# A nanobody against a ClpS core domain, mutation by mutation

The surface this nanobody covers takes in several helices, the loops beside them and an exposed strand edge, with hydrophobic side chains lying among charged ones. It belongs to the target, an adaptor protein ClpS core domain-containing protein from Amycolatopsis.

Target sequence: MHPGGSWIIEIHNDNINTYGGVTLVLTDVLGYTTETAYRVAGDIDRRGKVELAPGPWAEAEKLVAALQVRGLRARLRHA

Starting nanobody: EVQLLESGGGEVQPGGSLRLSCAASGFTVSRSLMSWYRQAPGKQREWVSTIIVTGDTFYAESVKGRFTISRDNAKNTLYLQMSSLRAEDTAVYYCAKLGVGTTMYGGKLPMYLYWGQGTLVTVKP

The predicted pose of the binder on its target:
């Protein structure tokens, strides 16, 4: 992957994190409101994953690492 | 309405220091992922630094050890303290806020960056 391409951050379901735990990590890293983060946690549970739409994510590796350190199954993918 | 207003740019000698400010309105800086980007003439806009809600900070390798991102929650303001400036740091610097959509489409949540107008930093040869 290289910096000039679009990047997608995927967050995958796991059987360990609670909705509250996922909600906290989304608010702490990405700045989601609690309401939005809780809905996203439910979507991860129902769909198996969510994808954050591509943007100018030169820092995408750092964001993925921040999510991973906090216990989420986060992955980086070139769109 | 999200508004970002950068200031603090100017001309500086090599090795000098500047502090950039980004006054924010329409949202709370301390509850947002905030970043600095820069764009040199003829180049693509590049990421410089990010601070996340918890206060953890991240830096591009080219500025690590020389630049410090911070925020003042009472003033709702983001800062970039730049030191040991070099000619290659000459650029327009942009404050950015991560925006997240509230509606998912096909398992995707829209994300985008809100940008300020930028402030020019010129490091003299």
């Amino acid at each position: 992957m290289h910096p000039g391409g679009s990047w997608i951050i995927e967050i995958h379901n796991d059987n360990i994190n609670t909705y509250g735990g996922v909600t906290l990590v989304l608010t702490d890293v990405l700045g989601y409101t609690t309401e939005t983060a809780y809905r996203v946690a439910g979507d991860i549970d129902r769909r198996g994953k969510v994808e954050l739409a591509p943007g100018p994510w030169a820092e995408a590796e750092k964001l993925v690492a921040a999510l991973q350190v906090r216990g989420l199954r986060a992955r980086l993918r070139h769109a | 309405e999200v508004q970002l207003l950068e200031s603090g740019g100017g001309e500086v000698q090599p090795g000098g220091s500047l502090r950039l400010s980004c006054a924010a309105s329409g949202f709370t800086v301390s509850r947002s992922l905030m970043s600095w980007y820069r764009q040199a003439p003829g180049k693509q806009r590049e990421w410089v630094s990010t601070i996340i809600v918890t206060g953890d900070t991240f830096y591009a390798e080219s500025v690590k050890g020389r630049f410090t991102i911070s925020r003042d929650n009472a003033k709702n303001t983001l800062y970039l303290q730049m030191s040991s400036l070099r000619a290659e740091d000459t650029a327009v610097y942009y404050c950015a806020k991560l925006g997240v959509g509230t509606t998912m489409y096909g398992g995707k949540l829209p994300m985008y960056l809100y940008w300020g107008q930028g402030t020019l930093v010129t490091v003299k040869p």

Every structure and outcome here is a model's prediction, and none has been checked by experiment. Numbering runs sequentially along each chain and follows no antibody scheme. All mutations are in the binder, and each design is compared with the parent sequence, meaning the best one so far.

## Design 1

In CDR2, V53 lies against target D28, their backbones hydrogen-bonded, while G107 in CDR3 grazes target E51. Which way does predicted affinity move with V to H at position 53 and G to L at position 107?

Sharply downward. The model finds no reliable binding pose, so contacts cannot show which larger side chain is responsible.

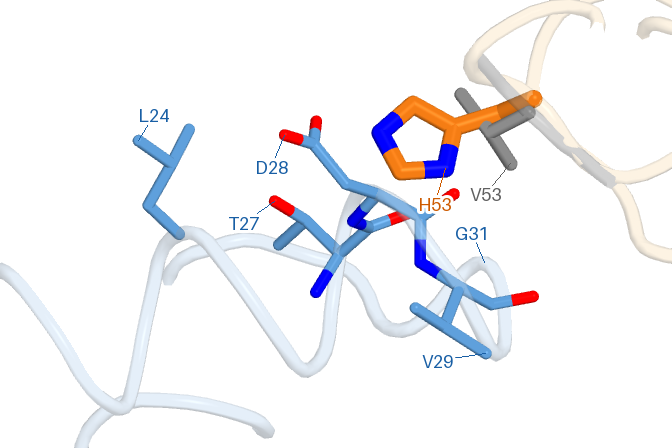
V to H at position 53, laid onto the parent's pose, with the old side chain gray, the new one orange and target residues including D28 and V29 blue. Throughout, dashed lines are the polar contacts of just the one model drawn; only those that persist from model to model count as bonds in the text.

## Design 2

V53 rests on target D28, and D56, also in CDR2, forms a salt bridge with target R70. Would ordering V to I at position 53 and D to R at position 56 give me a better predicted binder?

No, a far worse one, with no dependable pose. Arginine may repel target R70, although neither mutation is tested alone.

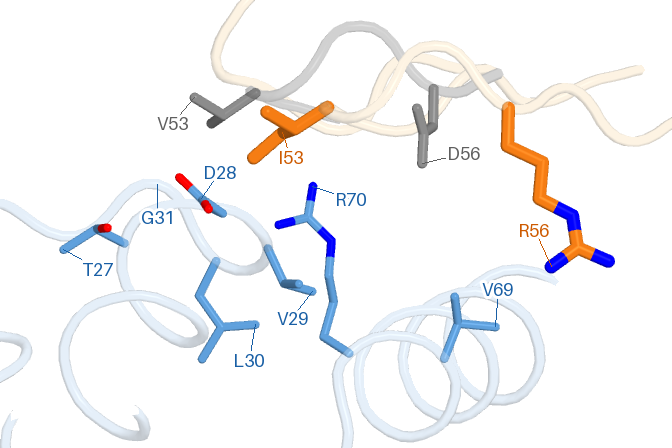
V to I at position 53 and D to R at position 56, with target D28, V29 and R70.

## Design 3

I52 in CDR2 contacts target V29, and L113 in CDR3 contacts target P56. With I to R at position 52 and L to F at position 113, is modelled binding tighter or looser than for the parent sequence?

Much looser. No convincing complex emerges, possibly because a long, charged arginine suits the hydrophobic spot at target V29 poorly.

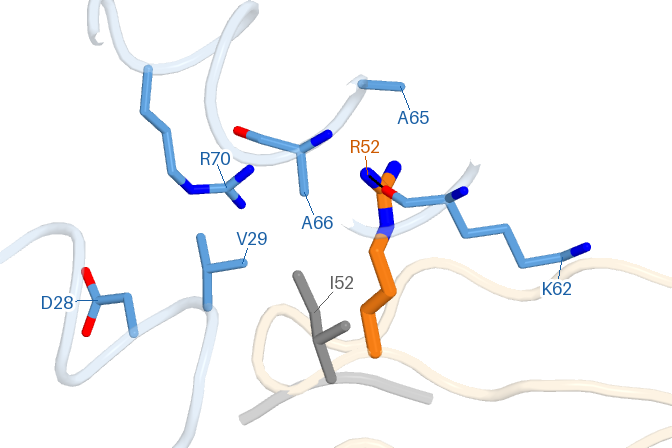
I to R at position 52, with target V29, K62, A66 and R70.

## Design 4

In CDR3, V100 and L109 both touch target Y32, and L109 also meets target L52 and bonds to the backbone on either side. Would you expect V to S at position 100 and L to Y at position 109 to loosen the binder's hold?

No, the predicted hold tightens greatly, and both mutations are carried forward. S100 still touches target Y32. Y109 keeps the backbone bonds, nestles against target V40, D43, V50 and L52, and hydrogen-bonds to D43. Nearby, binder K108 gains a salt bridge to target E51, and binder M111 a backbone bond to target A53. Tyrosine plausibly fills the space between helix and strand while offering the acid a hydroxyl, though serine may contribute too.

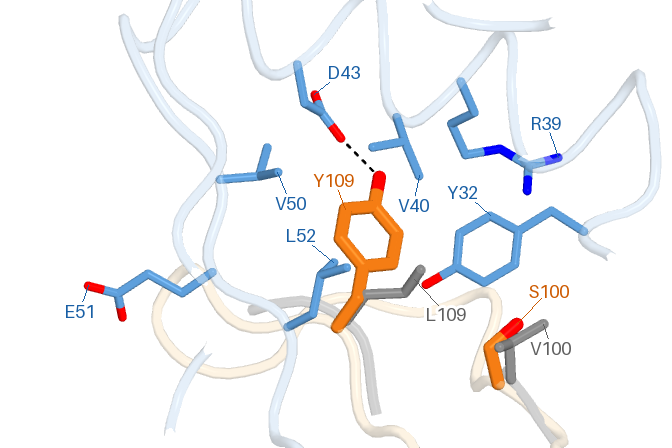
L to Y at position 109 and V to S at position 100, with target Y32, V40, D43 and L52.

## Design 5

L33 in CDR1 sits on target L30 and L63, while Y109 reaches from target L52 to D43. Where does computed affinity go with L to W at position 33 and Y to A at position 109?

Steeply downward, leaving no trustworthy pose. Alanine presumably empties the space tyrosine fills, and tryptophan may crowd the target's leucines.

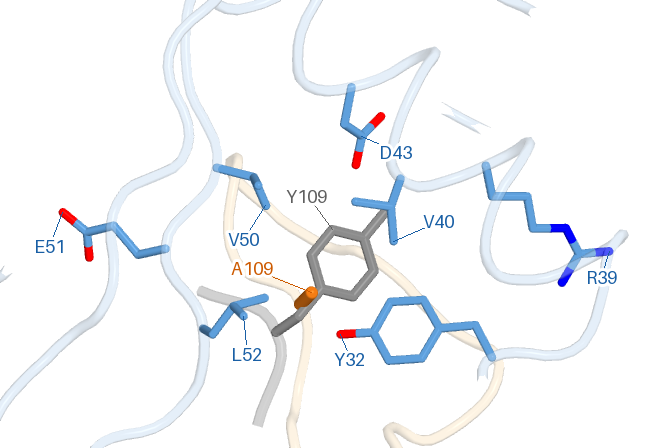
Y to A at position 109, with target V40, D43, V50 and L52.

## Design 6

T54 touches target D28 and hydrogen-bonds to target R70. K108 contacts target I8 and pairs with target E51, but lies near the target's positive R77. Would T to A at position 54 and K to I at position 108 give me a better predicted binder?

Yes, a better binder, and both mutations join the parent sequence. A54 touches target D28 and bonds to its backbone, while I108 leans on target A53. Relief of charge repulsion may outweigh the lost polar contacts, but the two mutations' shares are unknown.

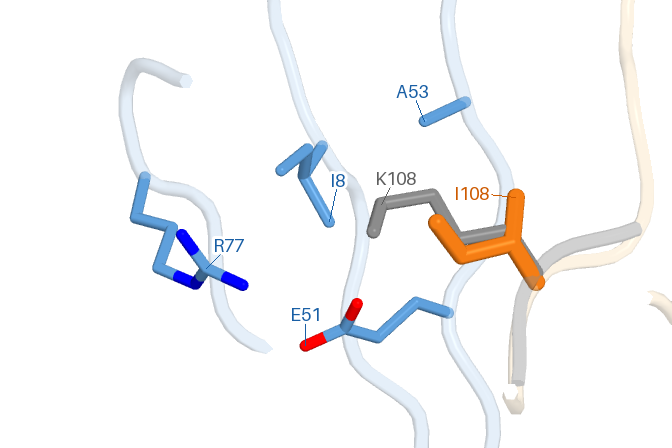
K to I at position 108, with target I8, E51, A53 and R77.

## Design 7

S35 in CDR1 hydrogen-bonds to target E59, and M104 in CDR3 lies along target D43 and R47. Is a design with S to I at position 35 and M to H at position 104 predicted to bind more tightly or more loosely?

Neither; it roughly matches the parent sequence, which stays. I35 meets target W57, H104 only brushes target R39 and D43, and binder positions 35 and 50 lose their bonds to target E59. New hydrophobic contact may offset those losses.

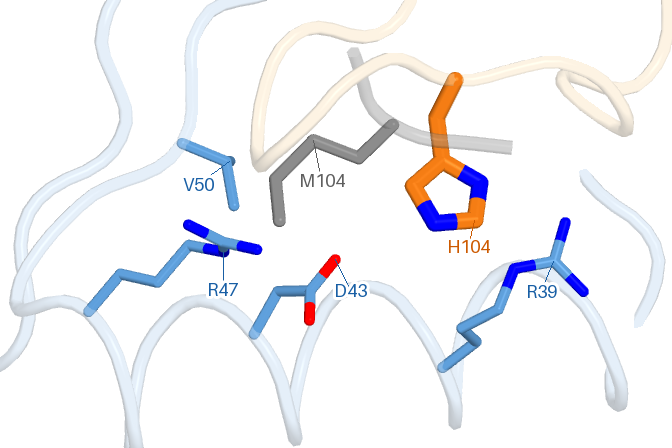
M to H at position 104, with target R39, D43 and R47.

## Design 8

I52 presses on target V29, and D56 pairs with target R70. Should I to L at position 52 and D to E at position 56 loosen the modelled hold?

Yes, it loosens greatly. E56 keeps the salt bridge, but L52 only skims target V29 and its neighbours. Isoleucine's branching may be needed for a close fit, though the longer acid could also carry a cost.

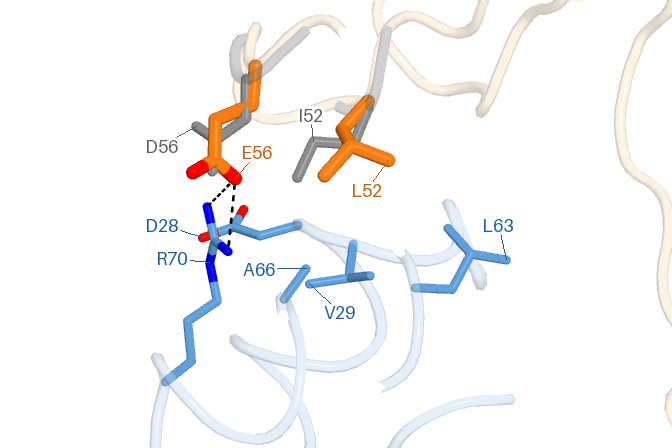
I to L at position 52 and D to E at position 56, with target V29, A66 and R70.

## Design 9

V53 sits against target D28, and G107 now shares a backbone hydrogen bond with target E51. Which direction does predicted affinity take with V to L at position 53 and G to E at position 107?

Far downward. L53 keeps valine's contacts, E107 approaches the like-charged target E51, and binder M104 leaves target D43. Repulsion in this arrangement, or leucine's different shape, could be responsible.

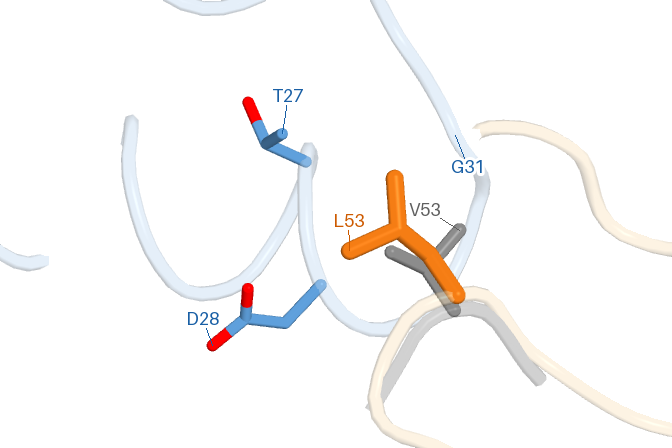
V to L at position 53, with target T27, D28 and G31.

## Design 10

V53 contacts target D28, while G106 scarcely reaches target R47. Would ordering V to I at position 53 and G to S at position 106 get me a better predicted binder?

No, a worse one. I53 adds contact with target G31, S106 remains peripheral, and binder L98 loses target L30. Extra bulk at position 53 may shift the binder, or CDR3 may miss glycine's flexibility.

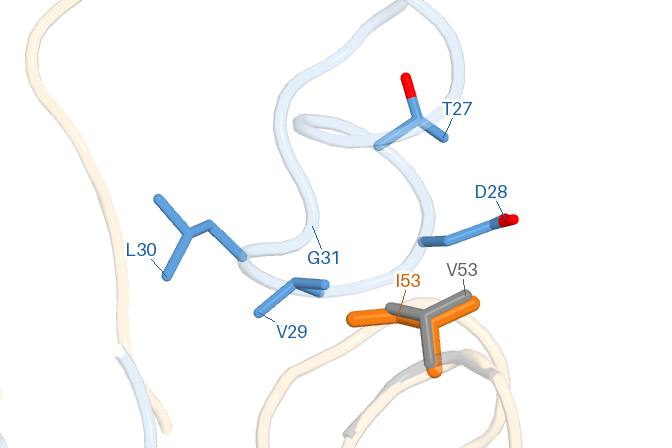
V to I at position 53, with target D28, L30 and G31.

## Design 11

S100 touches target Y32, and G107 bonds to the backbone of target E51. Relative to the parent sequence, do S to Y at position 100 and G to E at position 107 make computed binding tighter or looser?

Neither; it is about equal. Y100 lies against target G31, Y32 and T36 and hydrogen-bonds to that loop's backbone, while E107 loses the backbone bond. Gain and loss may cancel, or glutamate may cost little, which would point to L53 in design 9.

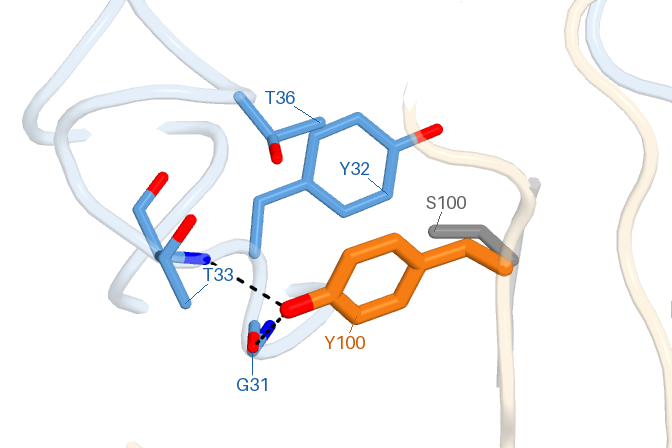
S to Y at position 100, with target G31, Y32, T33 and T36.

## Design 12

L113 rests on target P56. Would you expect L to Y at position 113 to weaken the binder's grip?

No, the predicted grip tightens, and the mutation is kept. Y113 hydrogen-bonds to target E59. Binder Y37, S100 and T102 gain contacts with target P56, T33 and Y32 respectively, while binder G107 loses its backbone bond. This lone mutation earns the credit, probably in part because its hydroxyl can engage an acid as leucine cannot.

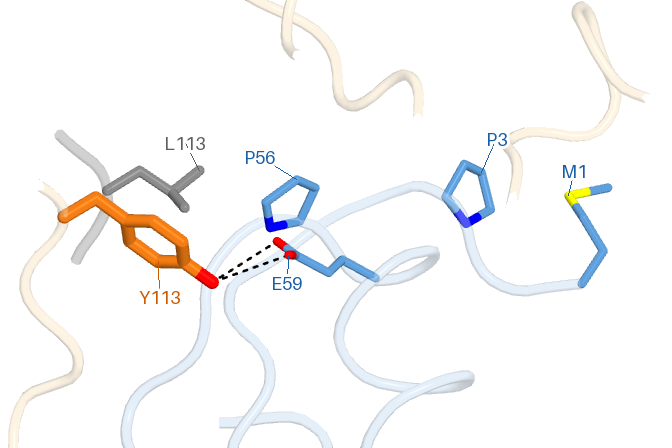
L to Y at position 113, with target P3, P56 and E59.

## Design 13

P110 in CDR3 makes only glancing contact with target A53. Which way does modelled affinity move with P to L at position 110?

Nowhere much. L110 is just as marginal, and added contacts from binder I108 to target L52 and A53 bring no evident benefit.

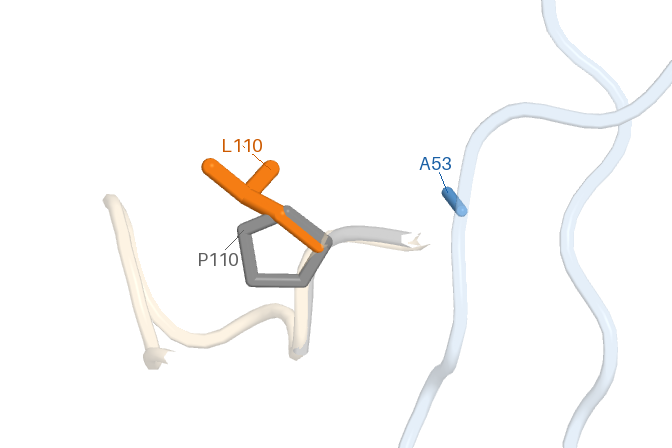
P to L at position 110, with target A53.

## Design 14

R31 in CDR1 hardly reaches target G31. Would R to F at position 31 give me a better predicted binder than I have now?

No, an equivalent one. F31 also stays at the fringe, which probably explains why trading a charge for a ring matters so little.

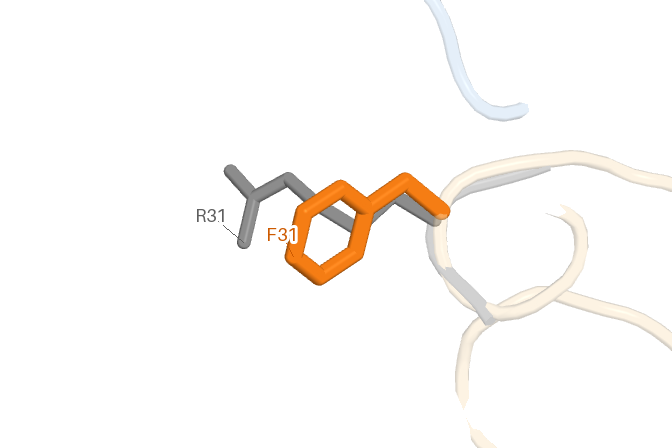
R to F at position 31, with no target residue near enough to draw.

## Design 15

D56 pairs with target R70, and Y113 hydrogen-bonds to target E59. With D to V at position 56 and Y to R at position 113, is binding expected to be tighter or looser?

Neither; it stays near that of the parent sequence. V56 gives up its salt bridge, while R113 forms one with target E59 and bonds to the backbone of target P54. One bridge may compensate for the other, or the first may be dispensable.

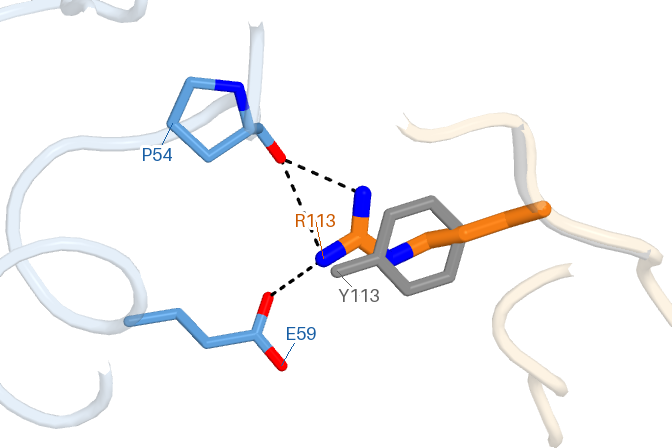
Y to R at position 113, with target P54 and E59.

## Design 16

In CDR3, L98 touches target L30, while M111 lies along target L52, A53 and P54 with a backbone bond to A53. Should L to I at position 98 and M to I at position 111 loosen the predicted hold?

Yes, it loosens. I98 leaves target L30, I111 loses the backbone bond, and binder S100 and T102 lose contacts with target T33 and Y32 respectively. Branching next to the backbone may distort CDR3 at either position.

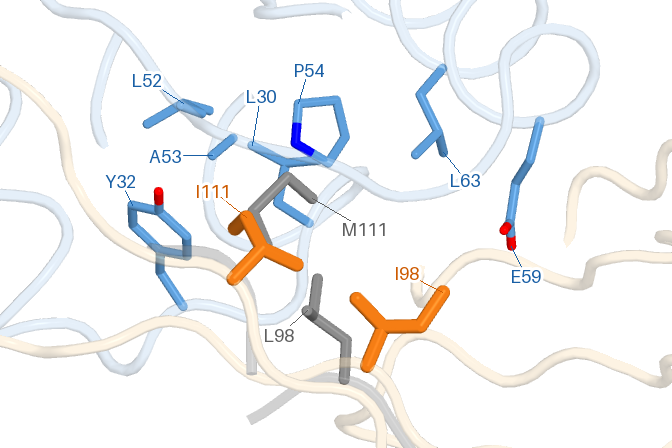
M to I at position 111 and L to I at position 98, with target L30, L52, A53 and P54.

## Design 17

M111 covers target L52 through P54, and Y113 engages target E59. Where does computed affinity head with M to V at position 111 and Y to N at position 113?

Downward. V111 retains only target L52, N113 finds no lasting partner, and binder S100 and T102 lose the same contacts as in design 16. Both replacements are probably too short to reach as far.

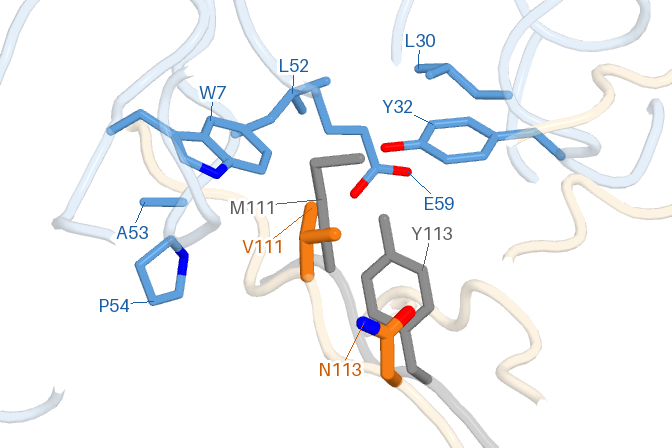
M to V at position 111 and Y to N at position 113, with target L52, A53, P54 and E59.

## Design 18

G99 grazes target Y32, while S100 rests on it and bonds to the backbone of target T33. Would ordering G to E at position 99 and S to P at position 100 give me a better predicted binder?

No, a comparable one. E99 has no stable contact, and P100, lacking an amide hydrogen, loses the bond but sits against target G31 and Y32. That packing may compensate, though contacts also shift elsewhere.

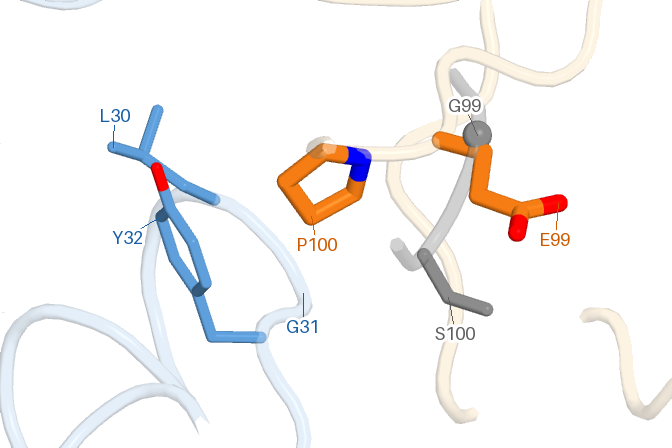
S to P at position 100 and G to E at position 99, with the old binder laid onto the new pose beside target L30, G31 and Y32.

## Design 19

M111 runs along target L52, A53 and P54, bonding to the backbone of A53. Relative to the parent sequence, is M to W at position 111 modelled as tighter or looser?

Neither; predicted affinity is about the same, and methionine stays. W111 reaches further, to target I9, L30 and L63, but loses the backbone bond, perhaps an even trade.

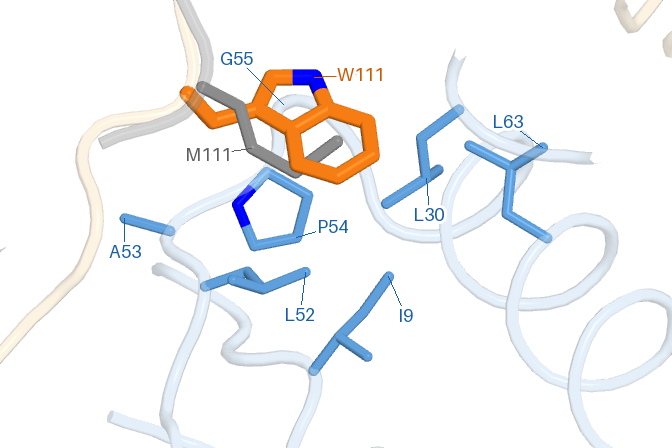
M to W at position 111, with target I9, L30, L52, A53 and L63.

## Which design comes out best?

Design 12 does, and it is predicted to bind far better than the starting nanobody. It carries T to A at position 54, V to S at position 100, K to I at position 108, and L to Y at positions 109 and 113.

Final sequence: EVQLLESGGGEVQPGGSLRLSCAASGFTVSRSLMSWYRQAPGKQREWVSTIIVAGDTFYAESVKGRFTISRDNAKNTLYLQMSSLRAEDTAVYYCAKLGSGTTMYGGIYPMYYYWGQGTLVTVKP

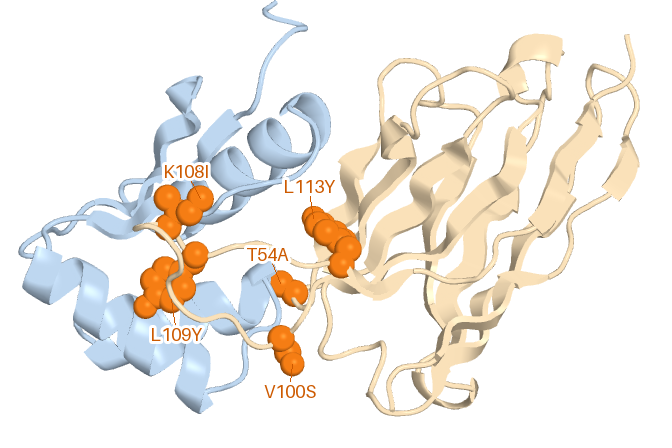
The whole final complex, with the target pale blue, the binder pale orange and side chains that differ from the start as orange spheres.

## What does this target want from a binder?

The predictions favor a CDR3 that pairs its backbone with target E51 and A53, covers the neighbouring hydrophobic residues and offers hydrogen bonds to the acids. That means tyrosine at binder position 109 for target D43, and a long donor at 113, tyrosine or possibly arginine, for target E59. Leucine at 98 and methionine or tryptophan at 111 suit the hydrophobic surface. Binder A54, S100 and I108 are favored too, but only as members of pairs.

Elsewhere, the best model sets binder L33 against target L30 and L63, surrounds target E59 with binder S35, Y37, W47 and T50, and fits binder I52 and V53 against target V29 and D28. Binder positions 31 and 110 tolerate the mutations tried, and 100 appears adaptable.

The predictions argue against enlarging binder L33 or V53, replacing I52, placing arginine opposite target R70, shrinking Y109 or Y113, and branching close to the backbone at 98 or 111. Each of these warnings comes from paired mutations, so the blame on any one position remains an inference.